# Side-chain substitutions in a minibinder against a barstar-like protein

A tryptophan, with its broad indole ring, lay in a loop at the binding site of the target, a barstar (barnase inhibitor) domain-containing protein from Alphaproteobacteria. The site also included a helical stretch bearing aspartates and glycines, followed by a loop methionine. None of the binders was made or assayed, so all structures and binding effects are computed predictions.

Target sequence: MKEISLNASDWRQQSDFYNALLPGLGAPSWHGHNLDALNDSIGGDMNAVKPPFQIRITNTASIPPDLCGYLHRFAELVTDLRTRDNREVHLILD

Starting binder: MKEIILEVLKEYGMTEEEFKKFIKILAARNGVTAEAILNAANSEIQVKALIKMLLYYKGRRIIKKIKEQ

Backbone model:
């Protein structure tokens, strides 16, 4: 299974998350920085990286609480993609 | 509309009107213009990826939600 490894140690805001994740997915240049866009691109198979894959984000203890909360919203989205859209994608927050 | 897009639409039996309507939805959800998405579609592979996403949307509530508005 392909793994996209991201290091969150220097992340401070949502744009840091997207600027790291979107190249890892091979997302189109116009990809929005929001969860609806991620739902669409992963669920609709728009990105170069196709399911099955997993995303591992390390050093999440170092990030601001609001960004950590945002990553948990992303975790909920990934769970929904597995359960509602049958996409084999996983998120690991270390 | 670019000829590469028209050729692929013809291959899939899809109308320009349906495709343009979808691109407007996709653009709004990504916070960009429809022109930005269309200008970035420079290959058959890229255009087919957009059509696959359109087909995914047809099976989901996104298109239905817009019709209800």
């Amino acid at each position: 299974m392909k793994e996209i490894s991201l290091n969150a140690s220097d992340w401070r805001q949502q744009s840091d998350f997207y600027n790291a994740l979107l190249p890892g997915l091979g997302a189109p240049s116009w990809h929005g920085h929001n969860l609806d866009a991620l739902n669409d691109s992963i669920g609709g198979d728009m990105n170069a990286v196709k399911p099955p894959f997993q995303i591992r984000i390390t050093n999440t203890a170092s990030i601001p609480p609001d960004l950590c909360g945002y990553l948990h919203r992303f975790a909920e989205l990934v769970t929904d993609l597995r359960t509602r859209d049958n996409r084999e994608v996983h998120l690991i927050l270390d | 509309m670019k000829e590469i897009i028209l050729e692929v639409l013809k291959e899939y039996g899809m109308t320009e009107e349906e495709f343009k309507k979808f691109i407007k939805i996709l653009a709004a959800r990504n916070g960009v213009t429809a022109e930005a998405i269309l200008n970035a579609a420079n290959s058959e592979i890229q255009v087919k990826a957009l059509i696959k996403m359109l087909l995914y949307y047809k099976g989901r509530r996104i298109i239905k939600k817009i019709k209800e508005q």

In the starting model, binder residues L26, N30, V32, I37 and L50 gathered around target W30. Binder R29 paired with target D36 and D40, while A49, M53, Y56 and Y57 of the binder's helix 4 lay along the target from D40 to M46. Each candidate was built on the baseline, the best design up to that point, and its substitutions were carried forward only if it became the new baseline. All substitutions were in the binder.

1. V32L/L50F enlarged two side chains that rested on target W30: V32 in a loop, and L50 in helix 4, which also touched target M46. Scoring the pair suggested much poorer binding. The new residues kept the same partners, so the contacts alone did not explain the loss, although the added bulk may have fitted badly around the indole.

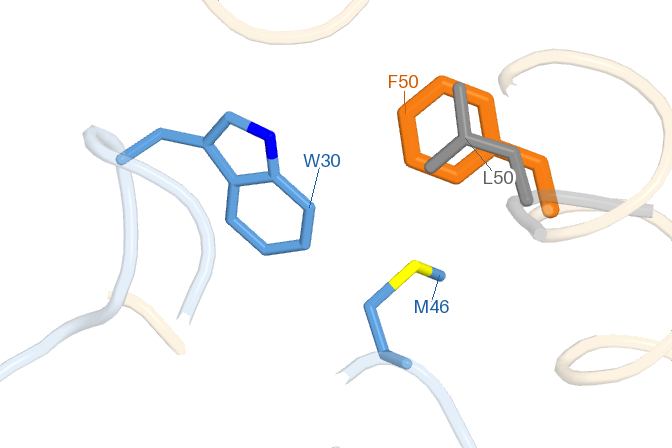
L50F beside target W30 and M46, with the old side chain in gray, the new one in orange and target residues in blue. Only one of the repeated predictions is pictured each time, with dashes for its possible hydrogen bonds; the description keeps to bonds found in a majority of the models.

2. L26F/A49D replaced a helix 2 leucine lying against target W30 and a helix 4 alanine touching target M46. The variant was predicted to bind worse. F26 reached target D40 and M46 as well as W30, and D49 added a salt bridge to target K50, but binder L50 lost contact with W30. The larger ring may have made its contacts at the expense of existing packing.

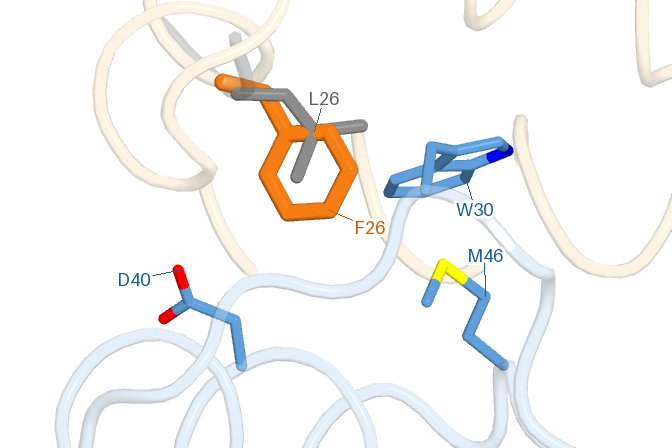
L26F with target W30, D40 and M46.

3. L50F/Y56A changed the leucine between target W30 and M46, along with a helix 4 tyrosine that covered target G43 and G44 and hydrogen-bonded to D85. The prediction classed this candidate as strongly affinity-lowering. The binder shifted, A56 made no lasting contact, and F50 kept only W30, while binder L26 picked up M46. Glycines leave backbone exposed for a flat ring to cover, so losing the tyrosine plausibly contributed.

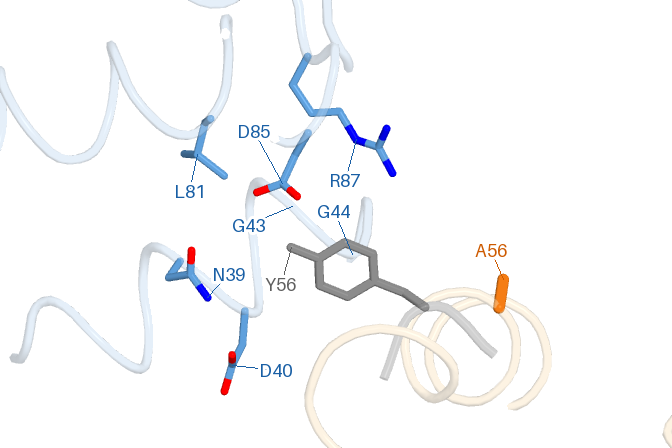
Y56A with target residues including G43, G44 and D85.

4. M53V/Y56H shortened the helix 4 methionine that lay across target D40 and M46, and put a smaller ring in place of the tyrosine over G43, G44 and D85. Predicted affinity sank below the baseline. V53 touched G44 and M46 but not D40, and H56 hydrogen-bonded to the G43 backbone but missed D85. Shorter reach, or valine's modest helix propensity, may have been responsible.

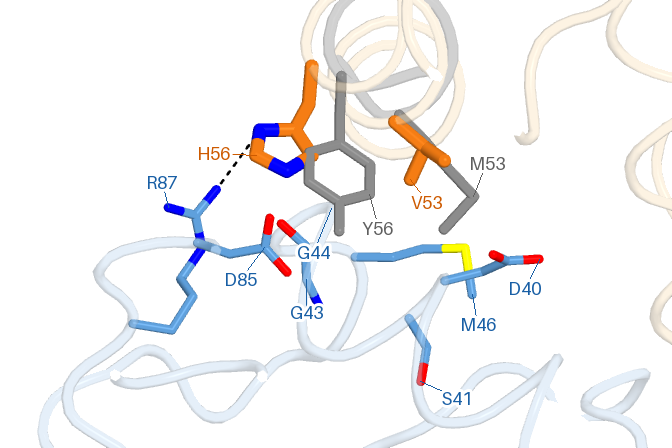
Y56H and M53V with target residues including D40, G43, G44, M46 and D85.

5. R29I/A40P removed the helix 2 arginine that formed salt bridges with target D36 and D40, and replaced a helix 3 alanine that grazed target S29 and W30. The calculation suggested far poorer binding. I29 kept the backbone hydrogen bond to target N34 and touched D36 and A37, but the salt bridges were gone. P40 made no stable contact, and binder L50 left W30. Both the lost charge pairing and a proline within a helix were likely costs.

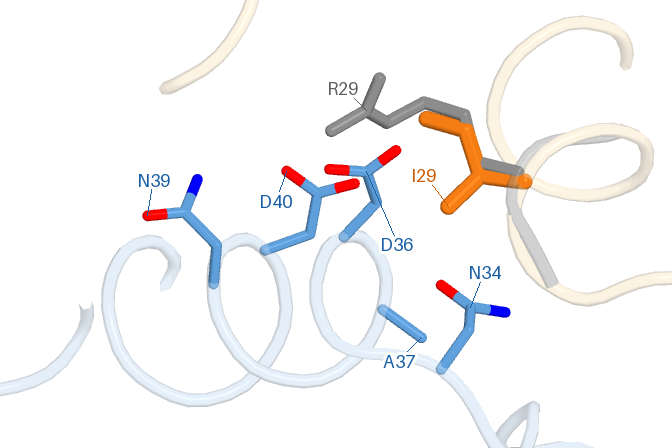
R29I with target N34, D36, A37, N39 and D40.

6. A49K/M53L altered two neighbors of target M46, of which M53 also touched target D40. In the model, the variant bound worse. L53 kept the methionine's partners and added target G44, but K49 gave up M46 and sat near target K50, and binder L50 lost W30. Repulsion between the lysines was a possible cause, although the oppositely charged aspartate had not rescued candidate 2.

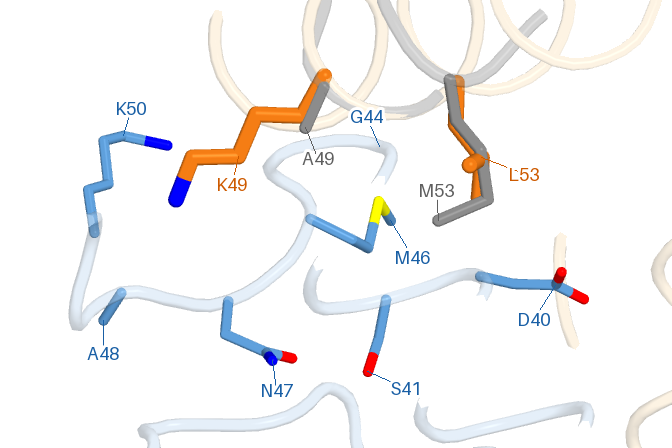
M53L and A49K with target residues including D40, G44, M46 and K50.

7. L26A/R60M trimmed the leucine on target W30 and neutralized a helix 4 arginine that only brushed target N39 and D85. The pair was predicted to be sharply affinity-lowering. Neither new residue held a contact, though binder M53 now touched W30. Loss of hydrophobic cover on the indole seemed the likelier cause, but removing a positive charge near an acidic surface could also have mattered.

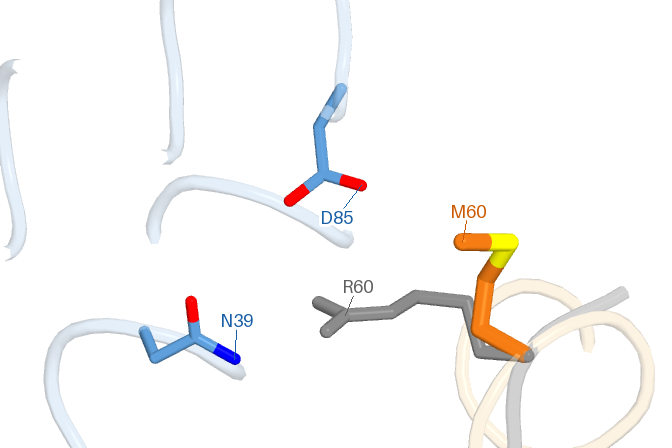
R60M with target N39 and D85.

8. R29Q/Y56L placed a neutral amide where arginine had paired with target D36 and D40, and an aliphatic chain where tyrosine had met target G43, G44 and D85. Computed affinity fell far below the baseline. The binder could not be placed reliably, so no new contacts could be read. Presumably the salt bridges and the aromatic cover were too much to lose together.

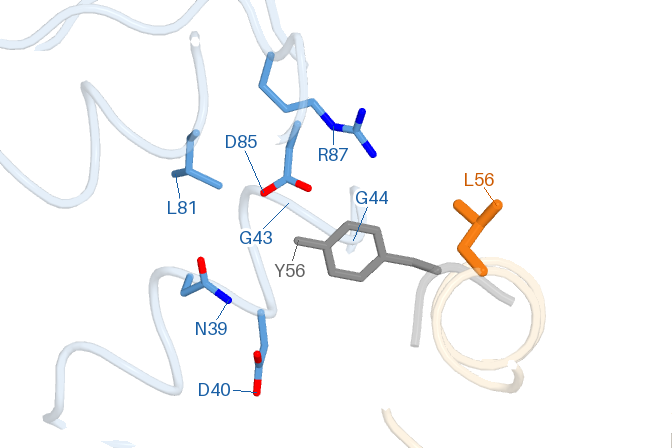
Y56L, laid onto the earlier design's pose, with target residues including G43, G44 and D85.

9. N30H/L38I changed a helix 2 asparagine that touched target W30 and hydrogen-bonded to the G32 backbone, plus a helix 3 leucine with no lasting target contact. Scoring suggested better binding, and this candidate became the baseline. H30 kept the asparagine's interactions and extended to target H31 and A37, while I38 stayed out of contact. Elsewhere, binder L50 left W30, Y56 left target D85, and R60 now paired with target D40. The imidazole probably filled the site more fully while preserving the hydrogen bond, though this candidate alone could not separate the two substitutions.

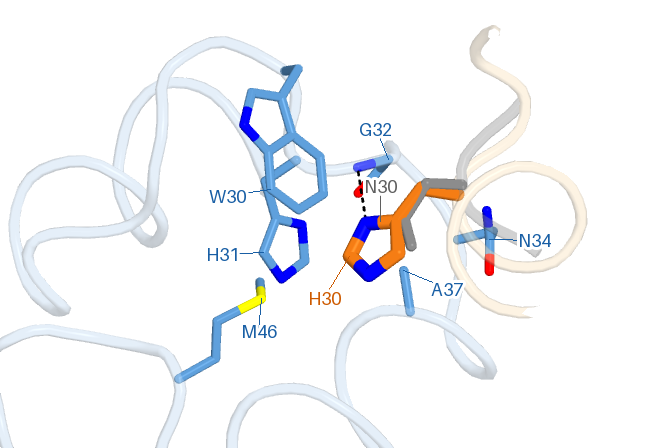
N30H with target W30, H31, G32, N34, A37 and M46.

10. R29Y/A40S replaced the arginine bridging target D36 and D40 and the alanine at the edge of target W30. The variant was expected to bind much worse than the new baseline. Its model gave no trustworthy arrangement of the complex. Tyrosine can donate a hydrogen bond but cannot offset neighboring carboxylates, which probably mattered more than the small change to serine.

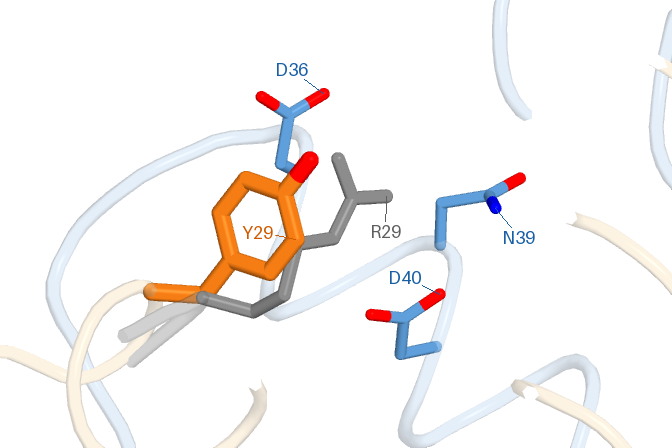
R29Y with target D36, N39 and D40.

11. Y56R/R60P exchanged the tyrosine over target G43 and G44 and the arginine paired with target D40. The prediction marked it as affinity-lowering. R56 stayed on the glycines, hydrogen-bonded to the G43 backbone and paired with target D85, but also approached target R87. P60 lost the salt bridge and the binder shifted, bringing R29 against D40 and taking M53 off G44. Charge repulsion and a proline in helix 4 may have outweighed the new bonds.

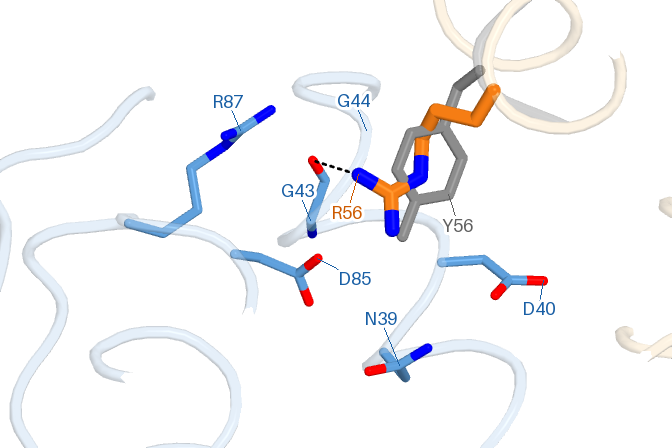
Y56R with target residues including G43, G44, D85 and R87.

12. R29E/Y56G reversed the charge facing target D36 and D40 and deleted the ring covering target G43 and G44. Predicted affinity dropped far beneath the baseline. No dependable binding geometry emerged. Glutamate would be expected to repel the aspartates, while glycine offered no side chain for packing and may have loosened helix 4.

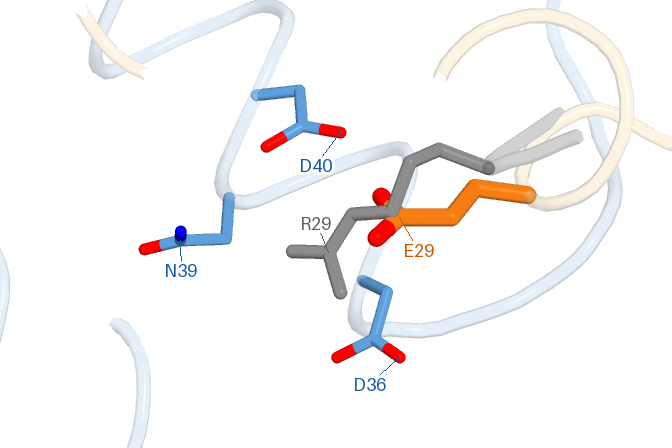
R29E with target D36, N39 and D40.

13. R29K/M53A offered a different cation to target D36 and D40 and cut back the methionine spanning target D40, G44 and M46. The calculation pointed to much poorer binding. K29 retained the salt bridges, but A53 reached only M46. Binder L26 lost target W30 and Y57 lost D40, although Y56 regained its hydrogen bond to target D85. Since the charge pairing survived, the missing methionine was the stronger suspect.

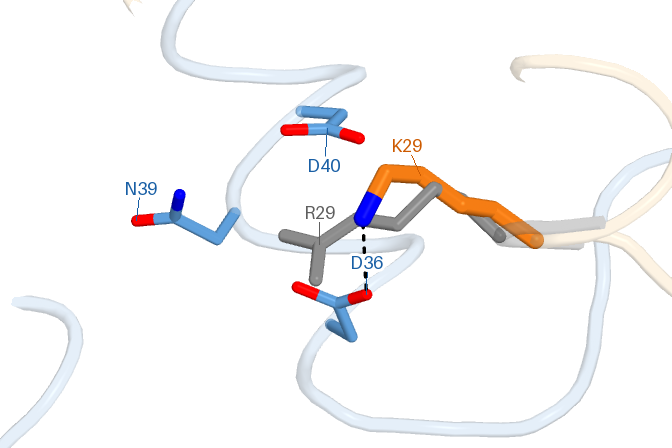
R29K with target D36, N39 and D40.

14. A36V/R60H enlarged a helix 3 alanine that skimmed target W30 and replaced the arginine paired with target D40. The variant was predicted to bind about equally well, and the baseline stood. V36 settled against W30, whereas H60 made no persistent contact. Either the gain offset the loss, or neither interaction counted for much.

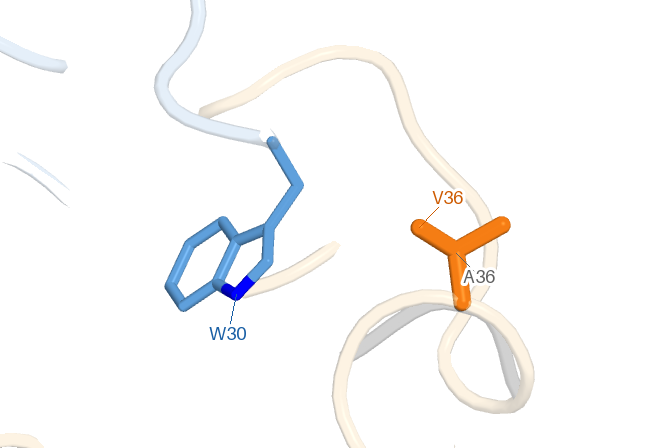
A36V with target W30.

15. R29I/H30Y removed the arginine from target D36 and D40 and enlarged the histidine nestled against target W30, H31, G32 and A37. It was computed to be severely affinity-lowering. The binder's placement was too uncertain to assign contacts. R29I had already accompanied a large loss in candidate 5, so the missing charge may have sufficed, leaving the tyrosine's effect unknown.

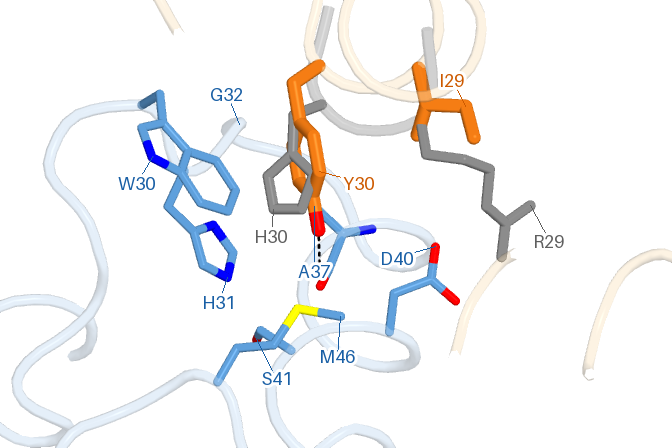
H30Y and R29I with target residues including W30, H31, G32, A37 and D40.

16. H30N/M53Q restored asparagine in place of the histidine on target W30, H31, G32 and A37, and put a polar amide where methionine had touched target D40, G44 and M46. Modelled affinity sank below the baseline. N30 kept the G32 hydrogen bond but lost H31 and A37, while Q53 left G44 and bonded to the D40 backbone. This fitted a benefit from histidine, although partly burying glutamine could also have been costly.

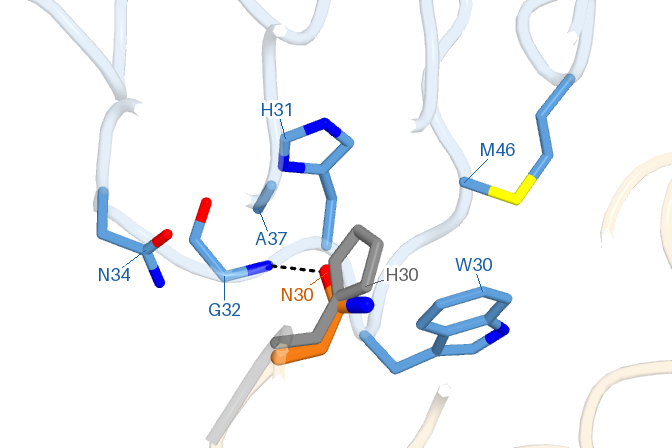
H30N with target residues including W30, H31, G32 and A37.

17. H30S/Y57G shrank the histidine on the target's W30 loop and removed a helix 4 tyrosine that leaned on target D40 and hydrogen-bonded to it. Scoring suggested far poorer binding. The model found no convincing position for the binder, probably because both substitutions stripped away a ring that had supplied packing at a hydrogen-bonding position.

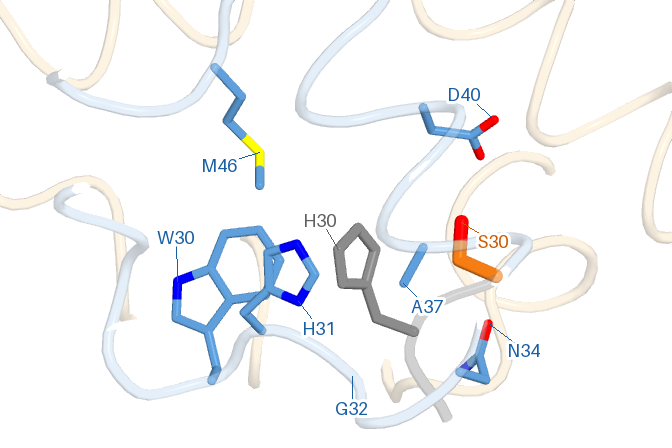
H30S, laid onto the earlier design's pose, with target residues including W30, H31, G32 and A37.

18. Y12N/K48R changed residues in helices 1 and 4, neither in regular contact with the target. The variant was predicted to bind better and became the baseline. N12 and R48 also stayed clear of the target, so the contacts did not explain the gain. An indirect effect on the helical bundle was possible, but could not be assigned to either substitution.

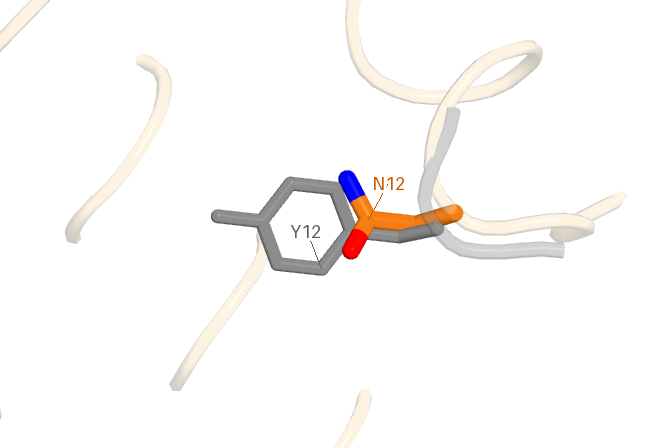
Y12N, with no target residue near enough to be drawn.

19. M14V/M53A replaced a loop methionine that made no sustained target contact and the methionine lying across target D40, G44 and M46. The prediction classed it as strongly affinity-lowering. A53 retained only M46, and binder Y56 lost a contact it had made with D40 in this baseline. New contacts from binder L26 to M46, R29 to D40 and K52 to target D45 did not compensate. As in candidate 13, alanine probably left the middle of the interface underfilled.

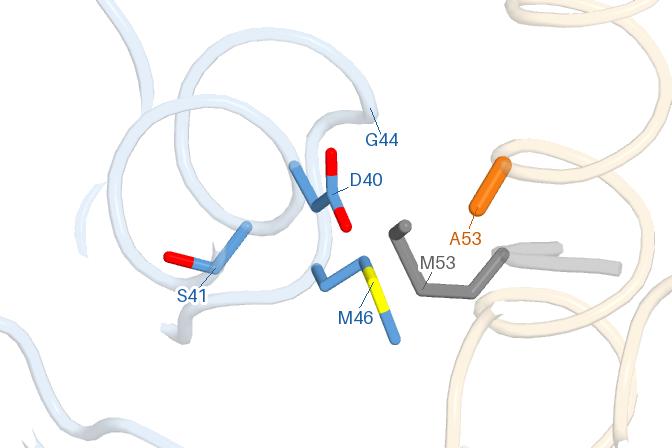
M53A with target D40, S41, G44 and M46.

The best design overall was candidate 18, which carried Y12N/N30H/L38I/K48R. It was predicted to bind better than the starting binder, and its interface was modelled with confidence.

Final binder: MKEIILEVLKENGMTEEEFKKFIKILAARHGVTAEAIINAANSEIQVRALIKMLLYYKGRRIIKKIKEQ

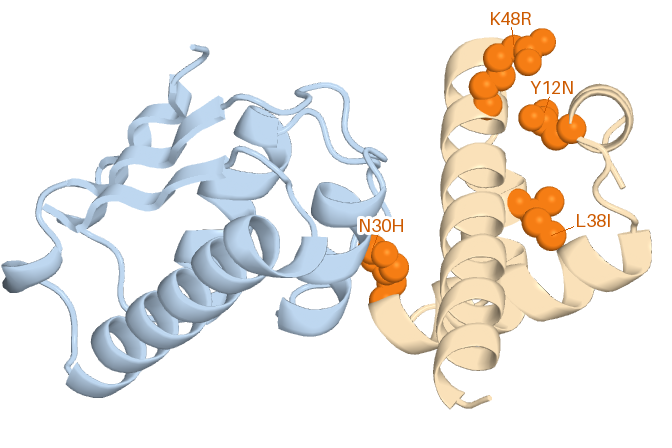
The whole final complex, with the target in pale blue, the binder in pale orange and side chains that differ from the start as orange spheres.

Because substitutions always came in pairs, preferences at single positions remained inferences. The predictions favored a positive charge at binder position 29, facing target D36 and D40. Arginine served there, and lysine made the same salt bridges but appeared only in a poorly ranked pair. At position 30 they favored histidine, which fitted against the target's W30 loop and bonded to the G32 backbone, with the binder's aliphatic L26 and I37 covering the indole. On helix 4 they favored a long, flexible, nonpolar methionine at 53, a tyrosine at 56 over target G43 and G44, and a tyrosine at 57 hydrogen-bonded to target D40.

The predictions went against candidates with a neutral or acidic residue at binder position 29, a very small residue at 26, 30, 53, 56 or 57, phenylalanine at 26 or 50, either charge at 49, or proline within a helix. Added contacts were no guarantee of better predicted binding, and the favored designs all preserved the charge pairing with the target's aspartates and the close packing around it.